# Designing a nanobody against a VapC toxin

The target is a type II toxin-antitoxin system VapC family toxin from Gemmatimonadota.

Target sequence: MRLLLDTPVALWWDEGAPLAQPAVDAIVGADQVFVSAVSAWELEAKAAAGRVRSKRTLADVIRDGGFEELPLTVAHCRQLASLPRQHRDPFDRLLIAQAMAEDLMLVTRNAVLSAYRVRTVWA

Starting nanobody, numbered sequentially along the chain: QVQLVQSGGGLVQAGGSLRLSCAASVRIFRFPVMGWYRQAPGKQRELVADISYNGSTNYADSGKGRFTISRDNAKNTVYLQMNRLKPEDTAVYYCHAKGPGRSGRSAWGQGTQVTVSS

The predicted pose of the binder on its target:
């Protein structure tokens, strides 16, 4: 099983915060666990808007968690065309697109994302 | 950074037993694989045993039947019980933890000397 963590899940994992047991089991048993460059962009955008973060970066989270980085590609961006336009968050849309394009299961606590044609694990 | 802190080891007579312990020094509860490697003088570091988060174990032939690996996920701790020790078990023993996925990064303990006298 190949997983993509959404941004808050990657952070919660790094800090040892509680996750739903199916998400813990999925992450522990996965063949690959990805964290997207889109998540790094999301965190930088929120930091620029005045949100103060600790000294830990997403690169630290990926390194210490033993995850793989998933870069954003043109093919991922083309996958956006297949998504309904109801959704406003560009970061979520890109993560969904990446998960669909790369055939990844998205680990998330955002119920809105489970409404799309992407496989999800509730975090 | 993840730090693995080892305890146990030392000098023991052949036929004796030792228990090695290794704890993650941070609040990381979720290493998929933890285990033990050893390196004798002039030899390559080799696997001794590993154990998955769900309890599945893997043993190298050199210690099979004599060594038992276990883990306590609540304490992020792995143990190696070594029984019927032989002089050829003399080595530096290293704790190892691997992050999720096949490309998960490794963390290593500082090493502990085990010396088995005849």

Every structure here, and every gain, loss or lack of change, is computed rather than measured.

## CDR3 and its neighbouring loops

Problem: What do Gly101→Ala and Arg102→Lys do in the binder's CDR3?

Solution: Predicted binding is essentially unchanged, so the starting design remains the incumbent, the best so far. Neither design has a reliable placement on the target, leaving no contacts to compare.

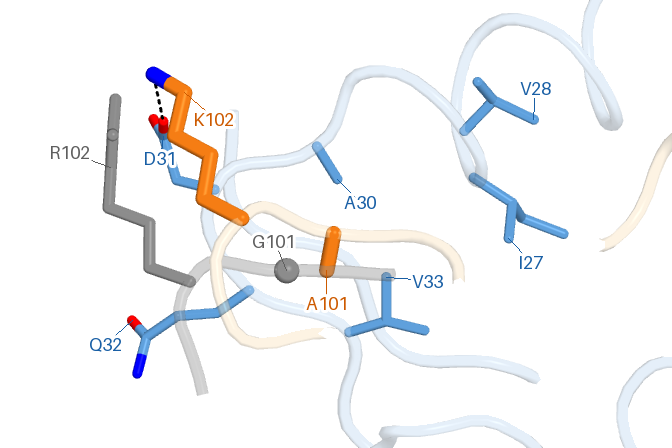
Gly101→Ala and Arg102→Lys near target Val28, Ala30 and Asp31, with old side chains gray, new ones orange and target residues blue. The close-ups each come from a single predicted structure, whose polar contacts are dashed; a bond that most other predictions lack is treated as absent in the text.

Problem: What follows from Pro32→Leu in CDR1, Tyr53→Trp in CDR2, and Pro100→Ala and Arg102→Asn in CDR3?

Solution: The variant ranks worse and is dropped. Removing two prolines may loosen the loops, but the binding mode is uncertain and no replacement is isolated.

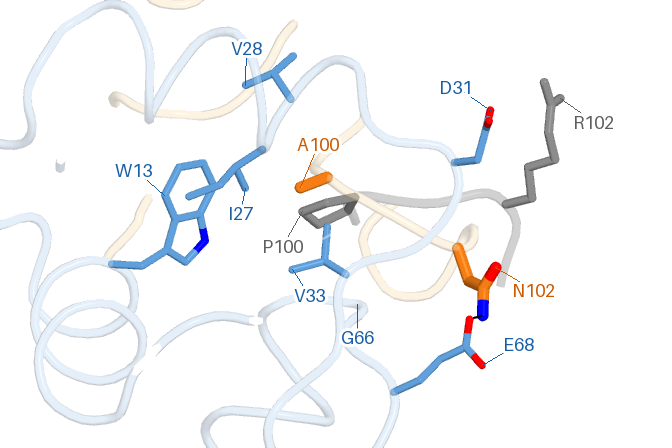
Pro100→Ala and Arg102→Asn near target Trp13, Val28 and Asp31.

Problem: Does Arg30→Lys in CDR1 matter on its own?

Solution: It ranks about level, and the incumbent stays. Lysine keeps the positive charge, and the binder's position remains unresolved.

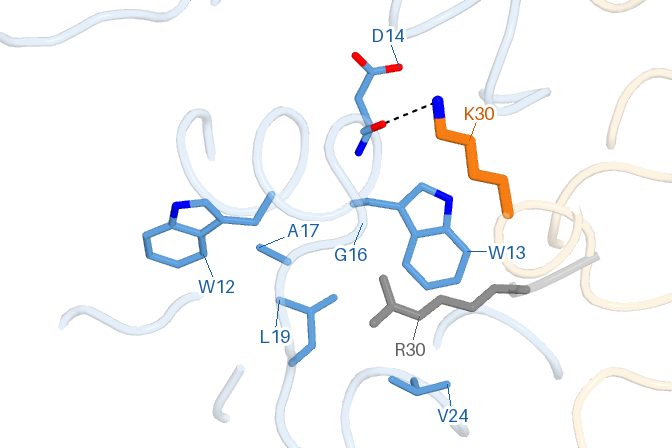
Arg30→Lys near target Trp12, Trp13 and Ala17.

Problem: How does CDR3 respond to Gly99→Gln with Arg102→Lys?

Solution: The modelled interaction holds about steady, and the pair is not kept. Glutamine offers new hydrogen-bonding groups, but no dependable arrangement emerges.

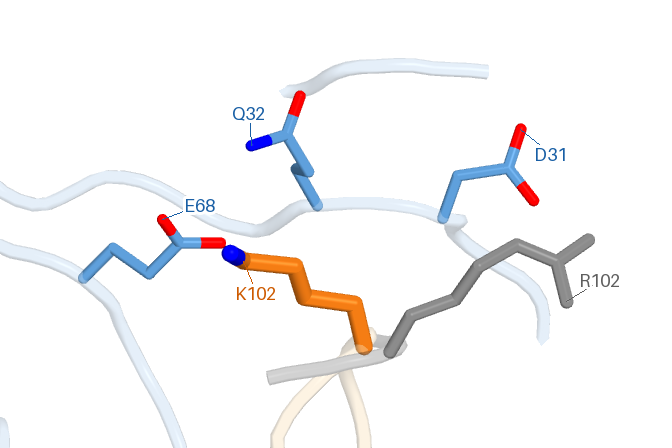
Arg102→Lys near target Asp31, Gln32 and Glu68.

## Binder position 30 and the surrounding loops

Problem: What if Arg30→Lys comes with Gly101→His?

Solution: Predicted binding is reduced. Since the lysine alone is neutral, suspicion falls on the bulkier histidine or the combination, though there are no trustworthy contacts to check.

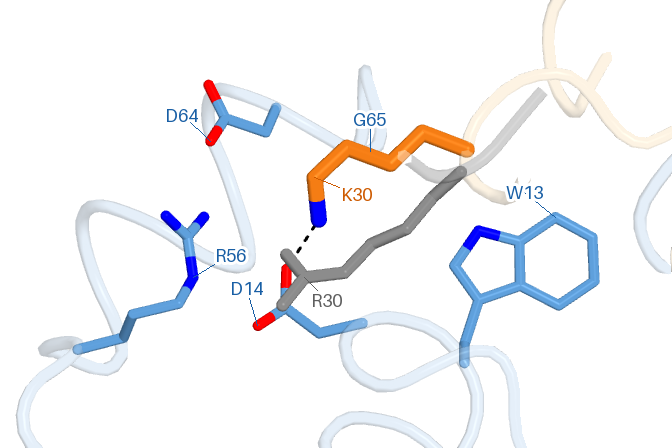
Arg30→Lys near target Trp13, Asp14 and Asp64, with the old binder laid onto the new pose.

Problem: How do Arg30→Ser, Tyr53→Glu, Gly101→Leu and Ser103→Gly fare together?

Solution: They are expected to reduce affinity. The set alters all three loops and lowers the binder's net charge, but without a settled complex the cause stays open.

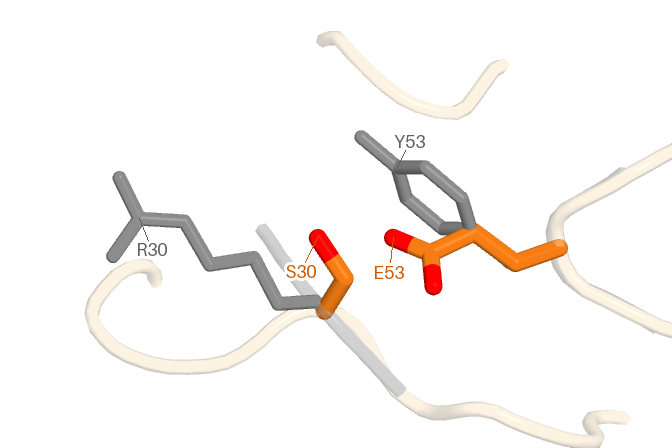
Arg30→Ser and Tyr53→Glu, with the old binder laid onto the new pose and no target residue close enough to draw.

Problem: What about Arg27→Tyr, Arg30→Tyr and Pro32→Ala in CDR1, plus Arg105→Trp in CDR3?

Solution: The modelled interaction gets weaker. Three positive charges give way to aromatic rings, and the placement is too uncertain to show which change matters.

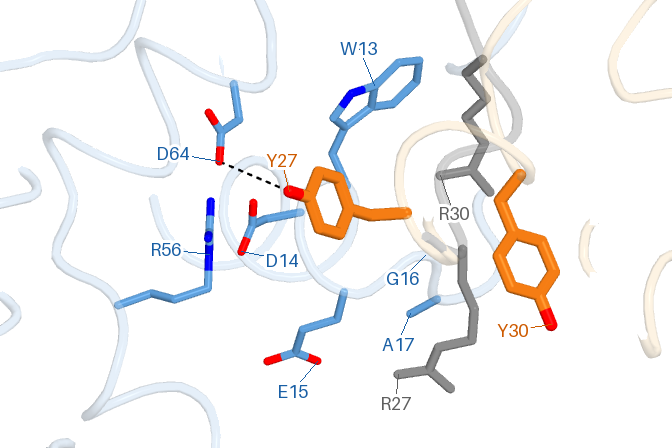
Arg27→Tyr and Arg30→Tyr near target Trp13, Asp14 and Glu15.

Problem: What does Arg30→Met do alone?

Solution: Predicted binding is about the same, and the starting design remains the incumbent. Methionine is long but uncharged, suggesting that this charge counts for little while the binder lacks a defined site.

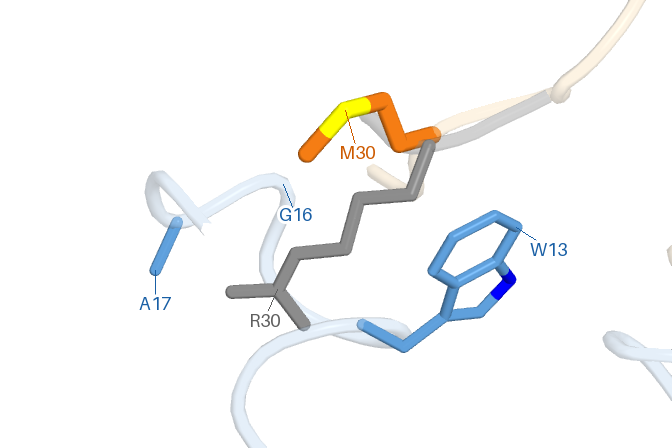
Arg30→Met near target Trp13, Gly16 and Ala17, with the old binder laid onto the new pose.

## CDR3 positions 99 to 103 and the flanking loops

Problem: What happens when Val33→Ala in CDR1 joins Gly99→Gln, Gly101→Ala and Arg102→Lys?

Solution: Predicted binding is improved, and this variant becomes the incumbent. The binder now has a defined position. Its Gln99 hydrogen-bonds to the backbone of target Asp64, and its Lys102 rests against target Asp31, forming a salt bridge. Binder Ala101 grazes target Ile27, Val28, Ala30, Asp31 and Val33, where a helix leads through a loop into a strand.

Binder Ala33 makes no lasting target contact. Because the CDR3 replacements are neutral in the pairs tried earlier, either Ala33 helps indirectly or all three are needed together, or both.

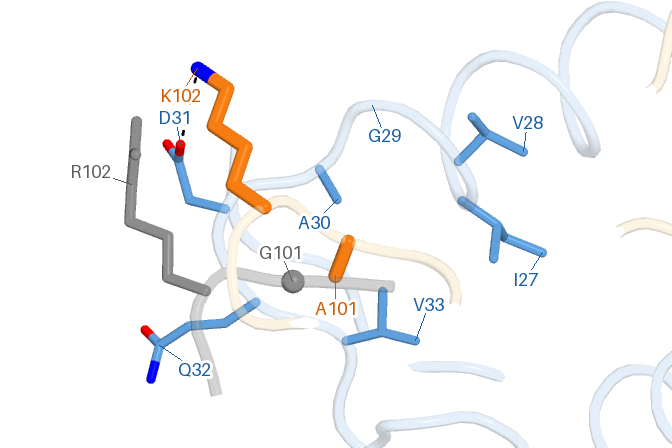
Gly101→Ala and Arg102→Lys beside the target stretch from Ile27 to Val33.

Problem: On this incumbent, what do Ala101→Trp and Ser103→His do?

Solution: They are predicted to destabilize the complex. Both original residues lightly touch the target around Asp31, and the defined placement disappears with their replacement. The rings may be too large for this spot.

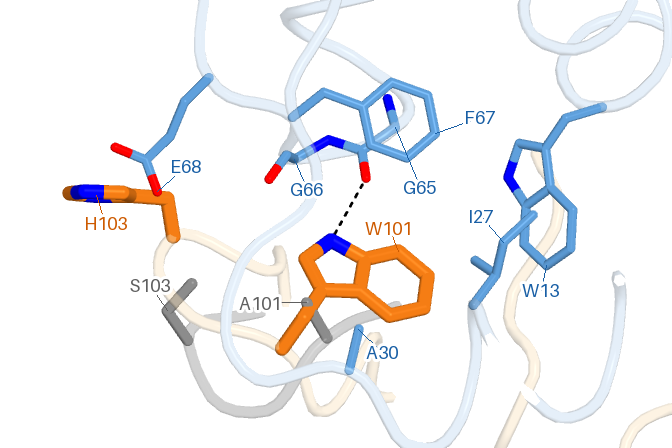
Ala101→Trp and Ser103→His near target Trp13, Ile27 and Phe67.

Problem: Does Phe31→Leu in CDR1 make a difference?

Solution: The variant ranks worse and is set aside. Binder Phe31 has no consistent target contact, yet with leucine the placement becomes unreliable. The contacts do not explain this.

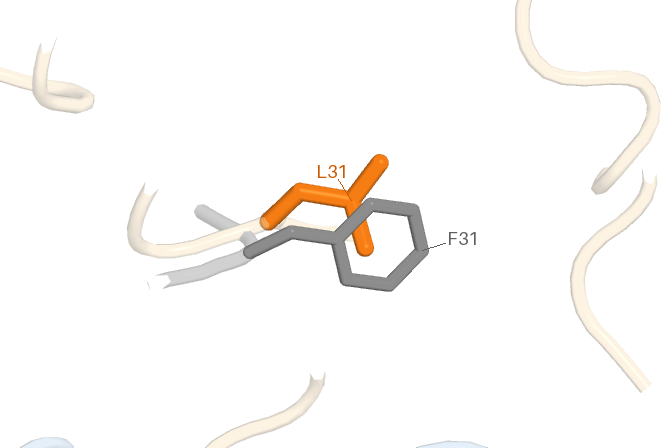
Phe31→Leu, with no target residue close enough to draw.

Problem: What comes of Arg27→Glu, Tyr53→Arg, Asn54→Gly and Pro100→Ile?

Solution: Predicted binding is greatly reduced. In the incumbent, Arg27 forms a salt bridge with target Asp14, although it also lies against the like-charged target Arg56. Binder Pro100 sits against target Trp13 and Val28, while binder Tyr53 and Asn54 brush target Val24 and Gln21, respectively. The variant has no credible placement. Reversing the charge near Asp14 or losing the rigid proline could be responsible, but neither is tested alone.

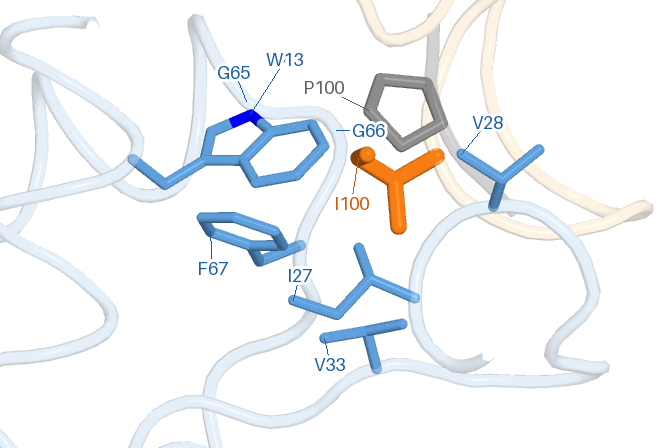
Pro100→Ile near target Trp13, Ile27 and Val28.

Problem: How does Ala101→Phe fare by itself?

Solution: The modelled interaction gets far weaker. Alanine's light contacts around target Val28 and Ala30 give way to an unresolved complex. The likely reading is that a methyl group fits at this helix end and a phenyl ring does not, consistent with the tryptophan variant.

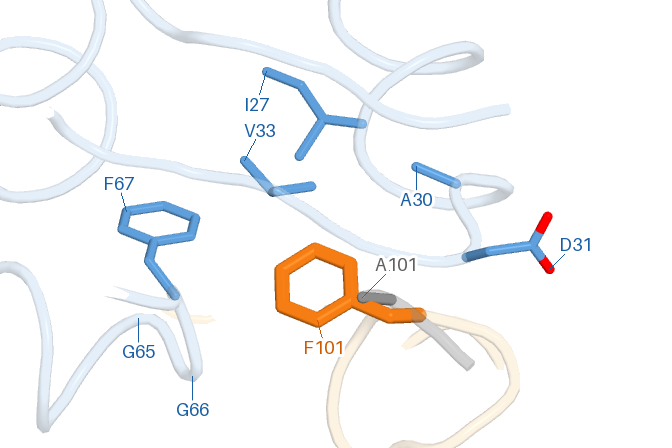
Ala101→Phe near target Ile27, Ala30 and Phe67.

Problem: What is the effect of Ser103→Arg?

Solution: It is expected to reduce affinity, so serine stays. That serine just reaches target Asp31, but arginine, despite its complementary charge, leaves the placement uncertain. As in the histidine variant, size may be the obstacle.

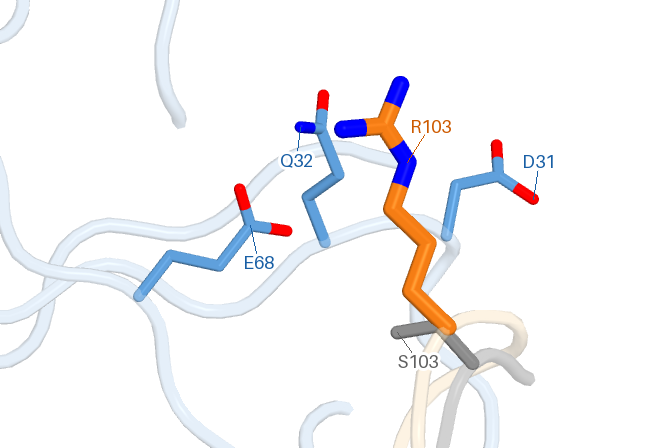
Ser103→Arg near target Asp31, Gln32 and Glu68.

## CDR1 positions 29 to 32

Problem: What do Phe29→Asp and Pro32→Ala do together?

Solution: Predicted binding is greatly improved, making this the incumbent. Binder position 29 has no persistent target contact before or after, and Ala32 gains only a glancing one with target Val28.

More changes elsewhere. Binder Arg27 leaves target Arg56 and hydrogen-bonds to the backbone of target Glu15. Binder Gln99 now lies against target Gly66, and binder Pro100 against target Ile27. A reshaped CDR1 may relieve charge repulsion and seat CDR3 more closely, though neither replacement can take the credit alone.

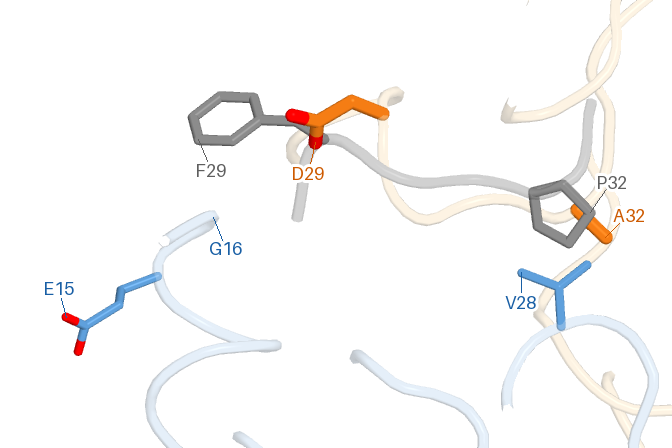
Pro32→Ala and Phe29→Asp, with target Glu15, Gly16 and Val28.

Problem: What does Phe31→Leu do in this version of CDR1?

Solution: It is expected to enhance affinity and is carried forward. Neither side chain steadily touches the target, so contacts offer no explanation. The same replacement ranks worse before binder positions 29 and 32 change, which suggests that its effect depends on the loop's shape.

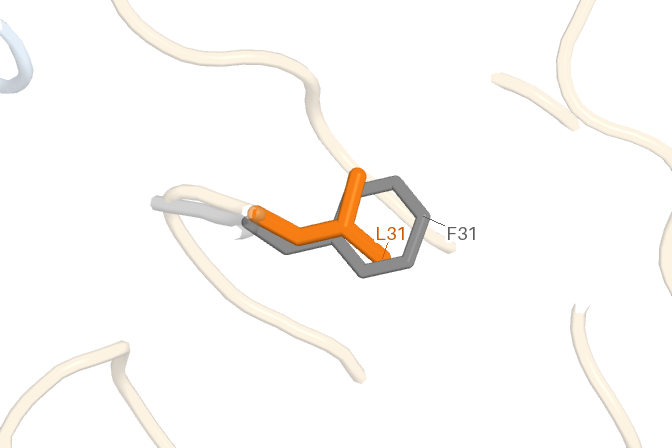
Phe31→Leu, with no target residue within drawing distance.

## The whole interface

This last variant is the best overall, ranking far better than the start, with a confidently predicted interface. It carries Phe29→Asp, Phe31→Leu, Pro32→Ala, Val33→Ala, Gly99→Gln, Gly101→Ala and Arg102→Lys.

Final sequence: QVQLVQSGGGLVQAGGSLRLSCAASVRIDRLAAMGWYRQAPGKQRELVADISYNGSTNYADSGKGRFTISRDNAKNTVYLQMNRLKPEDTAVYYCHAKQPAKSGRSAWGQGTQVTVSS

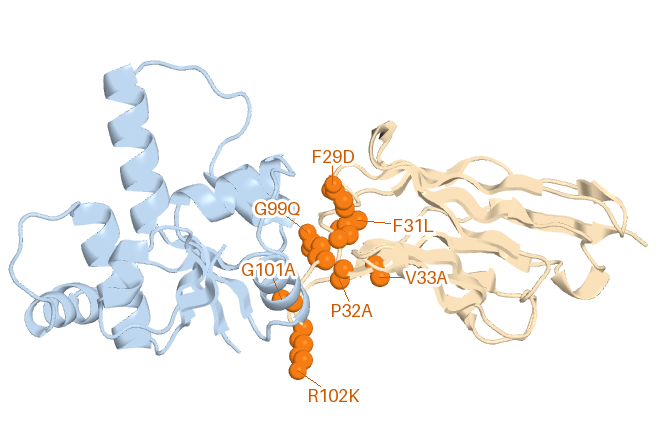
The final complex, with the target pale blue, the binder pale orange and side chains that differ from the start as orange spheres.

The predictions favor a CDR3 whose backbone at positions 101 to 103 hydrogen-bonds to the backbone of target Val28, Ala30 and Asp31. Small side chains suit binder positions 101 and 103, with Lys102 between them pairing with the target's acidic Asp31. Compact, nonpolar Pro100 nestles against target Trp13, Ile27, Val28 and Gly65, while polar Gln99 bonds to the backbone of target Arg63 and Asp64.

In CDR2, Tyr53 lays its ring on the target helix at Val24, Asp25 and Val28, and hydrogen-bonds to Asp25. In CDR1, Val26 meets target Asp64, and Arg27 leans on target Glu15 and Gly16. Binder Arg30 hydrogen-bonds to the backbone of target Trp12, Trp13 and Ala17, suggesting a role for a long donor, though it is never varied in the settled complex.

The predictions disfavor bulk at binder positions 101 and 103, as well as the joint replacement of Arg27, Tyr53, Asn54 and Pro100. They also reward some changes at CDR1 positions that hardly contact the target, where each replacement needs judging alongside its neighbours.